# Mutating a nanobody against an alpha/beta fold hydrolase

The target is an alpha/beta fold hydrolase from Gammaproteobacteria.

Target sequence: MPLYPEVPPRLKAAERFLKQKGVKTLVIVAHSQGATMSSYYLSRNTNDIQGFVAIGMGATQKDSDVNSSISLKTINIPVLDLYGTDDLPGVLETAELRKQAAAHNPQYSQKVIQGANHFFDEMNDELVVAVADWSQQF

Starting nanobody, numbered sequentially along the chain: EVQLVESGGGLVQAGESLRLSCAASGSITSDDGFGWYRQPPGKQREGVAAIFSEDLTVYAESVKGRFAISKANAKNTVYLQMNSLRPEDTAVYYCKVFNEYESYWGQGTQVTVSS

The two are predicted to dock like this:
Amino acid sequence: MPLYPEVPPRLKAAERFLKQKGVKTLVIVAHSQGATMSSYYLSRNTNDIQGFVAIGMGATQKDSDVNSSISLKTINIPVLDLYGTDDLPGVLETAELRKQAAAHNPQYSQKVIQGANHFFDEMNDELVVAVADWSQQF
Amino acid sequence: EVQLVESGGGLVQAGESLRLSCAASGSITSDDGFGWYRQPPGKQREGVAAIFSEDLTVYAESVKGRFAISKANAKNTVYLQMNSLRPEDTAVYYCKVFNEYESYWGQGTQVTVSS
């Protein structure tokens, strides 16, 4: 899914608003296509985001600028790449590709939740715990 | 709707080479990725190599430098070149085609590496 041109200005506006209200730490938490778009934003735009949680993110677009395996190569902030063993083929089959793309980033972590599907149906607690544990570093 | 036919398996001695082929037919698009997987005796199926484009390949650590995945786009055929084979490479090897939402497996081909 291509990134609409209005998405980066909206993300920058949200970032500025929160920083103006005194928020010091901003973490993007995004799911599926939203995670792919967030990774593209982070790789192509100056920003003051402190962390990124990608949930069910795939990397199947082989010639697309909006491919997380391309975007991850230039992301240097903490990243949690989170998915379940029962996720979509596009997520499962690209897990190693995403890990290798992020190999330069010592703050990248890939975590797989046994039995979770793309939406973490009936595994919301496991999802929340994984994100919460990772977020303790902030 | 997609059929995968593996070939090239067999019995070889340690140190030898083998080339597996996977011919895909049916509804195949340029966006489809291909992978090779293996199931050693008594173990779970594990990933070996995947190819997403000519320049976008990934390998398991245990096979890096020994195995090479490639694709002949005109033939919809994916290959796994296996060099310097070891007894621990003994497994049933499976080809898989996948896109974002669907995947299809081949029937598997046996590779046996004797010492």

All structures and outcomes here are computed predictions rather than measurements, and real binding may differ.

## The CDR2 and CDR3 loops

Q: What does L56I+E100W do to the starting design?

A: The variant comes out ahead in the prediction and becomes the incumbent, the design on which further mutations are made. Binder Trp100 keeps the backbone hydrogen bond that glutamate makes with target Gly90 and adds packing against Gly58, Leu88, Gly90, Val91 and His118. Ile56 rests on target Leu97, which leucine only grazes. Binder Lys64 gains a hydrogen bond to target Gln100, while binder Tyr101 leaves Leu88. The broad indole ring probably helps by covering a largely nonpolar patch, although the mutations are not separated here.

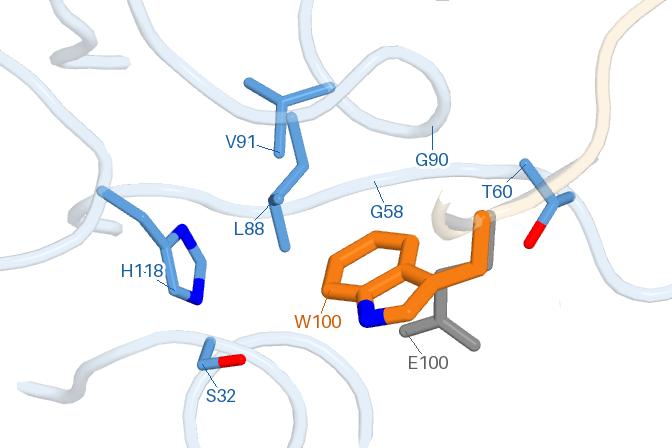
E100W, with the old side chain gray, the new one orange, and target residues including Leu88, Val91 and His118 blue. The close-ups each come from a single predicted structure, whose polar contacts are dashed; the text counts only contacts that most of the models share.

Q: How does F52G+F98L fare?

A: It scores far below the incumbent, with no reliable binding pose. In the incumbent, binder Phe52 lies against target Glu93, Thr94 and Leu97, and binder Phe98 against Glu93. Removing both rings may leave this helical surface poorly covered, but either mutation could be responsible.

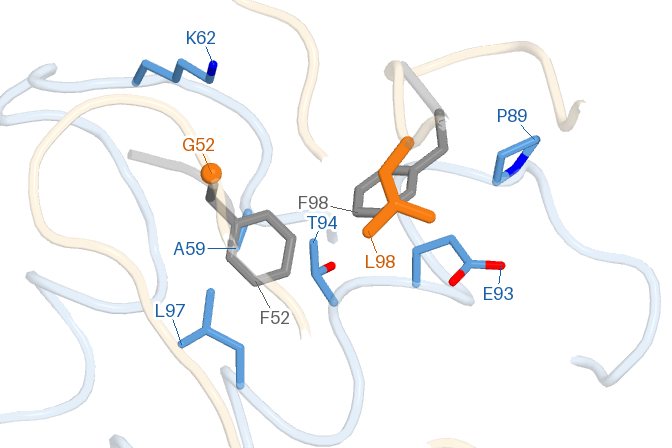
F52G+F98L laid onto the earlier design's pose, near target Glu93, Thr94 and Leu97.

Q: What about D32Y+F52S+V58I?

A: This variant falls far behind in the prediction and cannot be placed with confidence. Binder Asp32 only brushes target Lys62, whereas Phe52 and Val58 together cover target Glu93, Thr94, Glu96, Leu97 and Gln100. A small polar serine may be a poor substitute in that packing, though its effect is not isolated.

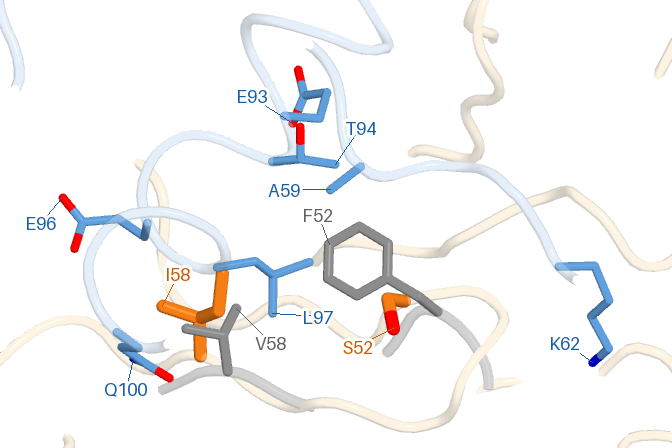
F52S+V58I beside target Glu93, Thr94, Glu96, Leu97 and Gln100.

Q: What happens with W100I alone?

A: It is predicted to bind more weakly, and its pose is uncertain. Isoleucine is hydrophobic too, but presumably cannot span the target from Gly58 to Leu88 and His118 as the flat tryptophan ring does.

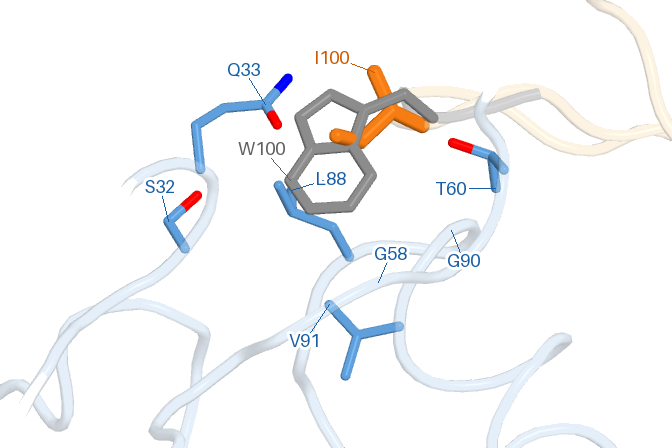
W100I among target Gly58, Leu88, Gly90 and Val91.

## CDR1 and its neighbouring loops

Q: How does D32Y+E102L compare?

A: It scores above the incumbent, and both mutations carry forward. Binder Tyr32 makes a backbone hydrogen bond to target Lys62, where aspartate has only a glancing contact. Binder position 102 stays at the fringe of target Pro89. Since the new bond uses the main chain, tyrosine may act by adjusting the loop, but neither mutation can take sole credit.

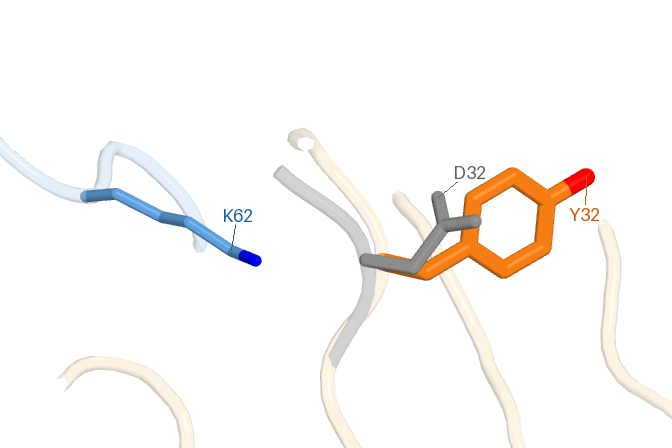
D32Y next to target Lys62.

Q: What follows from F98L+Y101N?

A: Predicted binding is much weaker, and no dependable pose emerges. The variant removes binder Phe98 from target Glu93, along with Tyr101, which hardly reaches target Pro89. Both variants containing F98L fare badly, suggesting that the ring matters, although each includes another mutation.

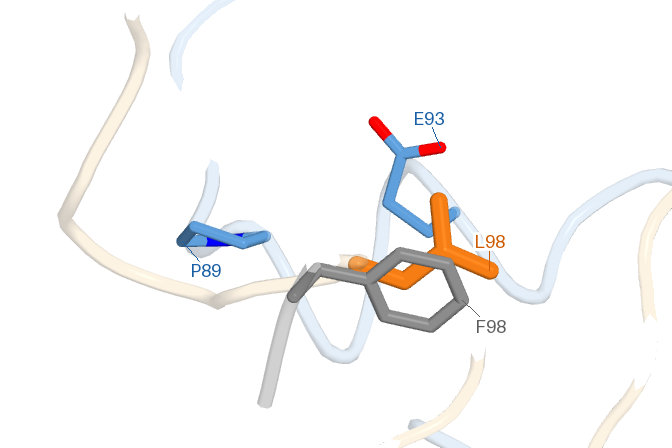
F98L laid onto the earlier design's pose, with target Pro89 and Glu93.

Q: What does S53D do?

A: It comes out far behind in the prediction, without a settled pose. Binder Ser53 has no consistent target contact in the incumbent, so lost contacts do not explain this. An added charge may be costly to bury, or may disturb the already acidic CDR2 loop.

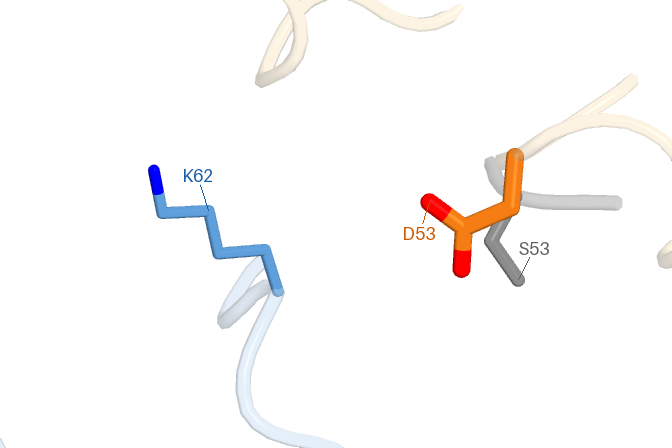
S53D near target Lys62.

Q: Where does Y59L+F98Y+L102I land?

A: It scores below the incumbent. The mutated positions keep their roles: Leu59 bonds through its backbone to target Gln100, Tyr98 rests on target Glu93, and Ile102 skims target Pro89. Binder Phe52, however, loses its packing on Glu93. That hints at a small rearrangement, which cannot be assigned to one mutation.

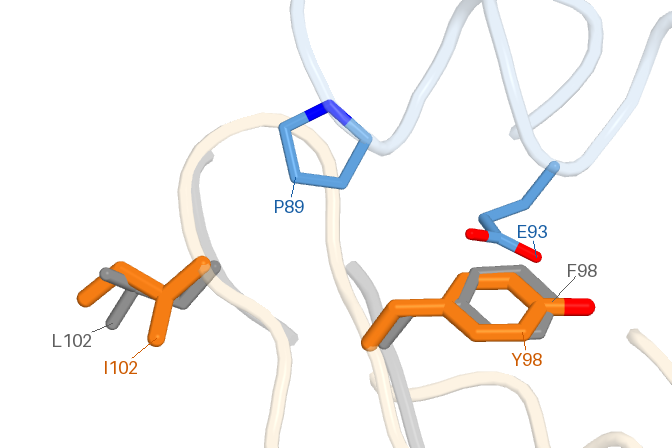
F98Y+L102I with target Pro89 and Glu93.

Q: And S30H+S53W+W100V?

A: The prediction puts it far behind and gives no trustworthy pose. It alters binder Ser30, whose backbone bonds to target Lys62, adds bulk at position 53, and removes the indole from the patch around target Leu88. The result for W100I makes that last change a plausible contributor.

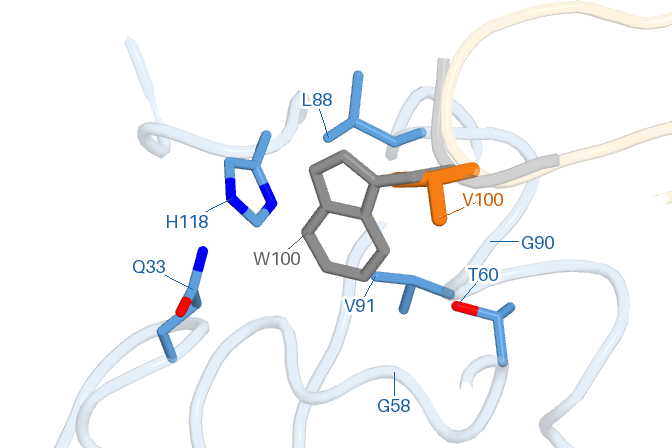
W100V facing target Gly58, Leu88, Val91 and His118.

## Around binder positions 52 and 100

Q: What is the effect of W100G+S103G?

A: The variant is predicted to bind far more weakly, and its placement is unresolved. Glycine offers no side chain to replace Trp100 around target Leu88 or Ser103 against target Pro89. It may also make CDR3 more flexible.

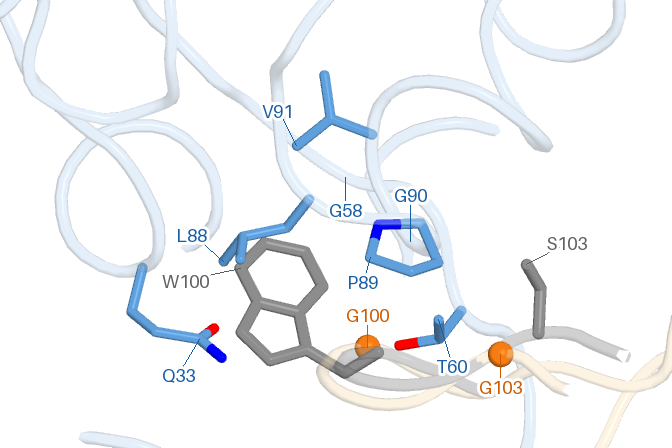
W100G+S103G near target Leu88, Pro89, Gly90 and Val91.

Q: How does S30N+F52S+S53D turn out?

A: It scores far below the incumbent and lacks a convincing pose. Binder Ser30's backbone bond to target Lys62 and Phe52's packing on the target helix are both at stake. However, S53D alone causes a large setback, so this says little about the other mutations.

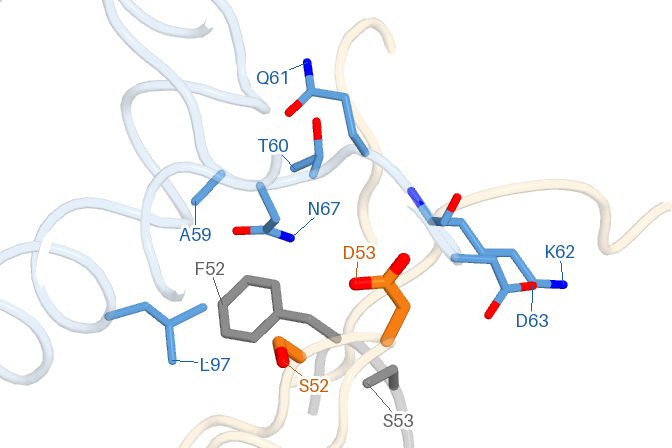
F52S+S53D beside target Thr60, Lys62, Asn67 and Leu97.

Q: What does W100G do by itself?

A: It falls far behind in the prediction, with no clear pose. Glycine could in principle keep the backbone bond to target Gly90, so the result points to the tryptophan side chain as an anchor, and perhaps as a support for the loop's shape.

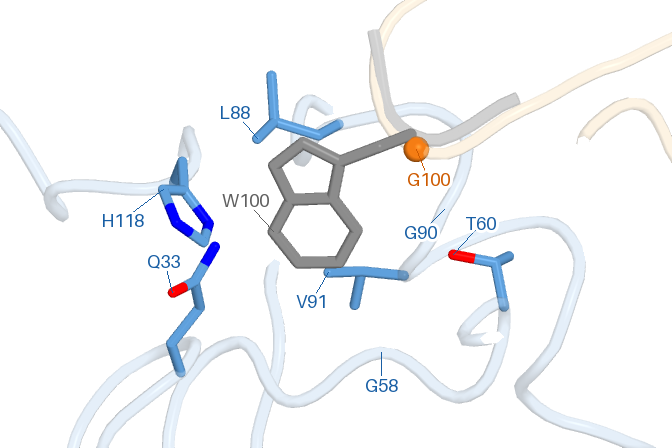
W100G among target Gly58, Leu88, Gly90, Val91 and His118.

Q: What does F52V do by itself?

A: It is predicted to bind far more tightly and becomes the incumbent. Where phenylalanine lies on target Glu93, Thr94 and Leu97, valine sits against target Thr60 and Lys62 and makes a backbone hydrogen bond to Lys62. Binder Ile56 also gains packing on target Ser64, Asn67 and Ile70. A compact, branched side chain may let CDR2 settle closer to this side of the site. Glycine and serine are small too, but offer less nonpolar surface and appear only alongside other mutations.

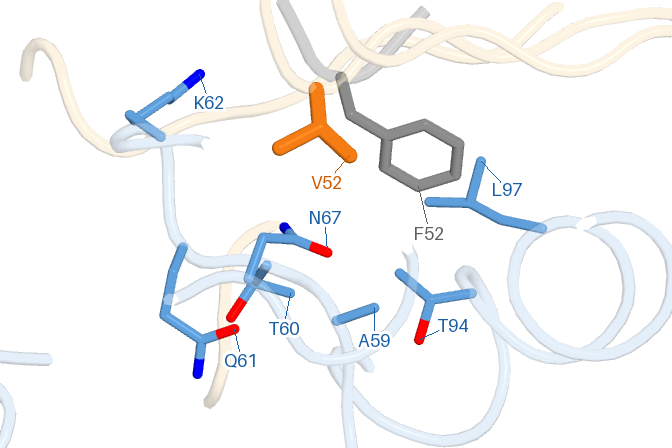
F52V with target Thr60, Lys62, Asn67, Thr94 and Leu97.

Q: How does D31G+I56P+W100Y fare?

A: It scores far below the incumbent. Binder Tyr100 retains much of tryptophan's packing, trades target His118 for Gln33, and adds hydrogen bonds to target Ser32 and the backbone of target Gly56. But binder Pro56 keeps only Leu97, giving up Ser64, Asn67 and Ile70, while position 31 remains marginal. Binder Val52 shifts from Thr60 toward Thr94 and Leu97, and both it and Tyr32 lose their backbone bonds to Lys62. These losses apparently outweigh the gains, even with a new salt bridge from binder Glu54 to target Lys62.

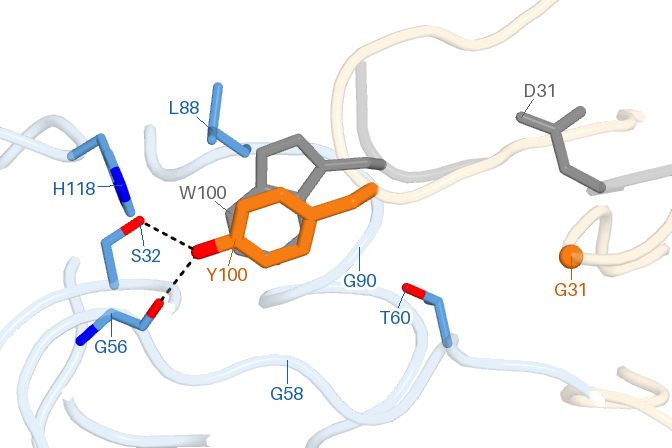
D31G+W100Y with target Ser32, Gly56, Thr60, Leu88 and His118.

Q: What comes of F98W+W100E?

A: Much weaker binding is predicted. Binder Trp98 still rests on target Glu93, but Glu100 keeps only the backbone bond to target Gly90, and a carboxylate seems ill suited to that largely nonpolar patch. Elsewhere, binder Ile56 loses target Ser64 and Val58 loses target Gln100. New packing on target Leu97, Lys62 and Leu88 does not appear to compensate, nor does relief of a like-charge approach between binder Lys71 and target Lys62.

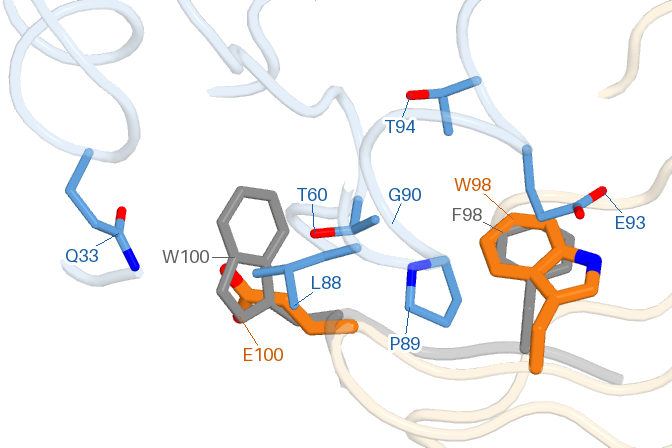
F98W+W100E near target Leu88, Gly90, Glu93 and Thr94.

## The flanks of CDR2 and CDR3

Q: What happens with S103N?

A: The variant comes out behind in the prediction. Serine and asparagine both lie against target Pro89, so the contacts offer no clear reason. The larger amide may simply fit less comfortably.

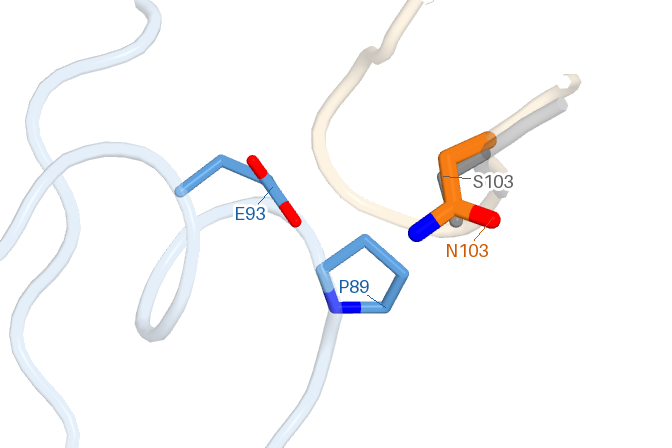
S103N beside target Pro89 and Glu93.

Q: How does I56V+V58A+N99S compare?

A: It scores above the incumbent and replaces it. Binder Val56 holds target Ile70 and Leu97 but releases Ser64 and Asn67. Ala58 still meets target Glu96, Leu97 and Gln100, and Ser99 preserves the backbone bond to target Gly90. Binder Ala50 now reaches Leu97, while binder Asp31 packs against target Gln61 and bonds to the Lys62 backbone. Hydrogen bonds from binder Tyr32, Val52 and Lys64 disappear. Smaller side chains may allow a closer fit, but the gain belongs to the combination.

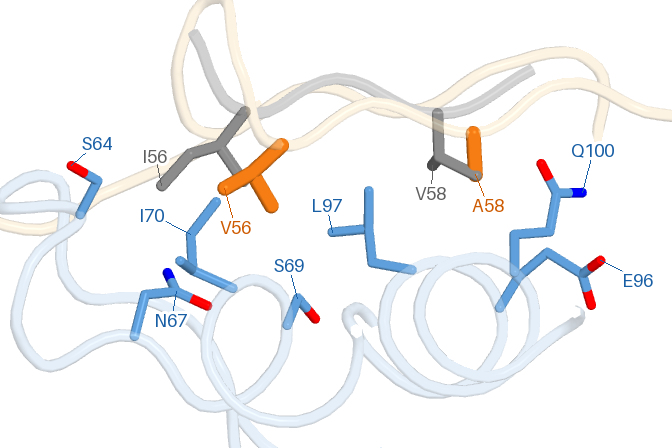
I56V+V58A against target Ile70, Glu96, Leu97 and Gln100.

Q: What about T57I+Y59L+S103G?

A: It comes out about level in the prediction, so the incumbent stays. Binder position 57 remains only lightly in touch with target Leu97 and Gln100. Leu59 keeps the backbone bond to Gln100, which needs no particular side chain. Gly103 loosens the contact with target Pro89, at no evident net cost in this combination.

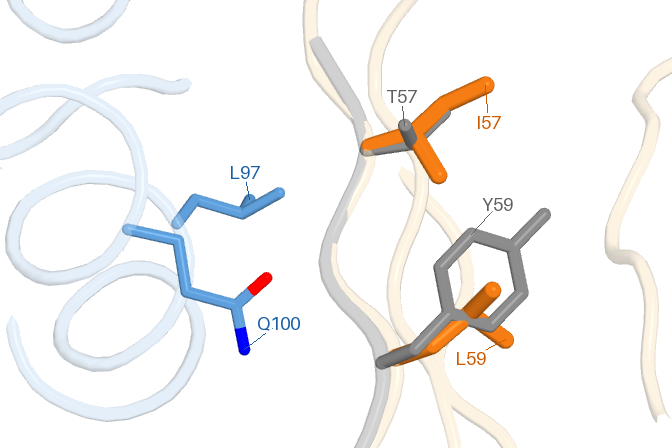
T57I+Y59L near target Leu97 and Gln100.

## The whole interface

The best design carries D32Y+F52V+L56V+V58A+N99S+E100W+E102L. It is predicted to bind far more tightly than the starting nanobody, with a confidently modelled interface.

Its sequence: EVQLVESGGGLVQAGESLRLSCAASGSITSDYGFGWYRQPPGKQREGVAAIVSEDVTAYAESVKGRFAISKANAKNTVYLQMNSLRPEDTAVYYCKVFSWYLSYWGQGTQVTVSS

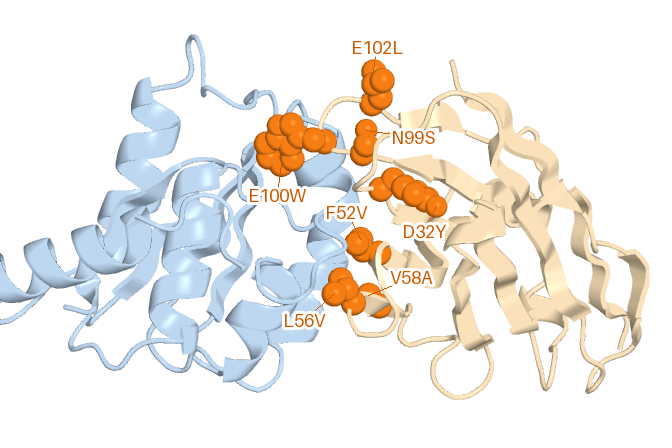
The final complex, with the target pale blue, the binder pale orange, and side chains that differ from the start as orange spheres.

In CDR3, the predictions favor tryptophan at position 100, spread over target Gly58, Leu88, Gly90, Val91 and His118, with the backbones of positions 99 and 100 bonded to Gly90. They also favor keeping binder Phe98 against target Thr60, Glu93 and Thr94, although it is never mutated alone. Target Glu93 takes a hydrogen bond from binder Tyr37 and a salt bridge from binder Lys96, neither of which is varied.

In CDR2, the predictions favor compact nonpolar side chains. The clearest case is valine at 52 against target Thr60. Valine at 56 and alanine at 58, both touching target Leu97, are supported as part of a combination. In CDR1, the favored design has Asp31 engaging the target loop from Thr60 to Lys62, while binder positions 57 and 59 in CDR2 appear more tolerant of change.

The predictions argue against replacing Trp100, or placing aspartate at 53 or asparagine at 103. With less certainty, because other mutations accompany them, they also disfavor glycine or serine at 52, proline at 56 and leucine at 98.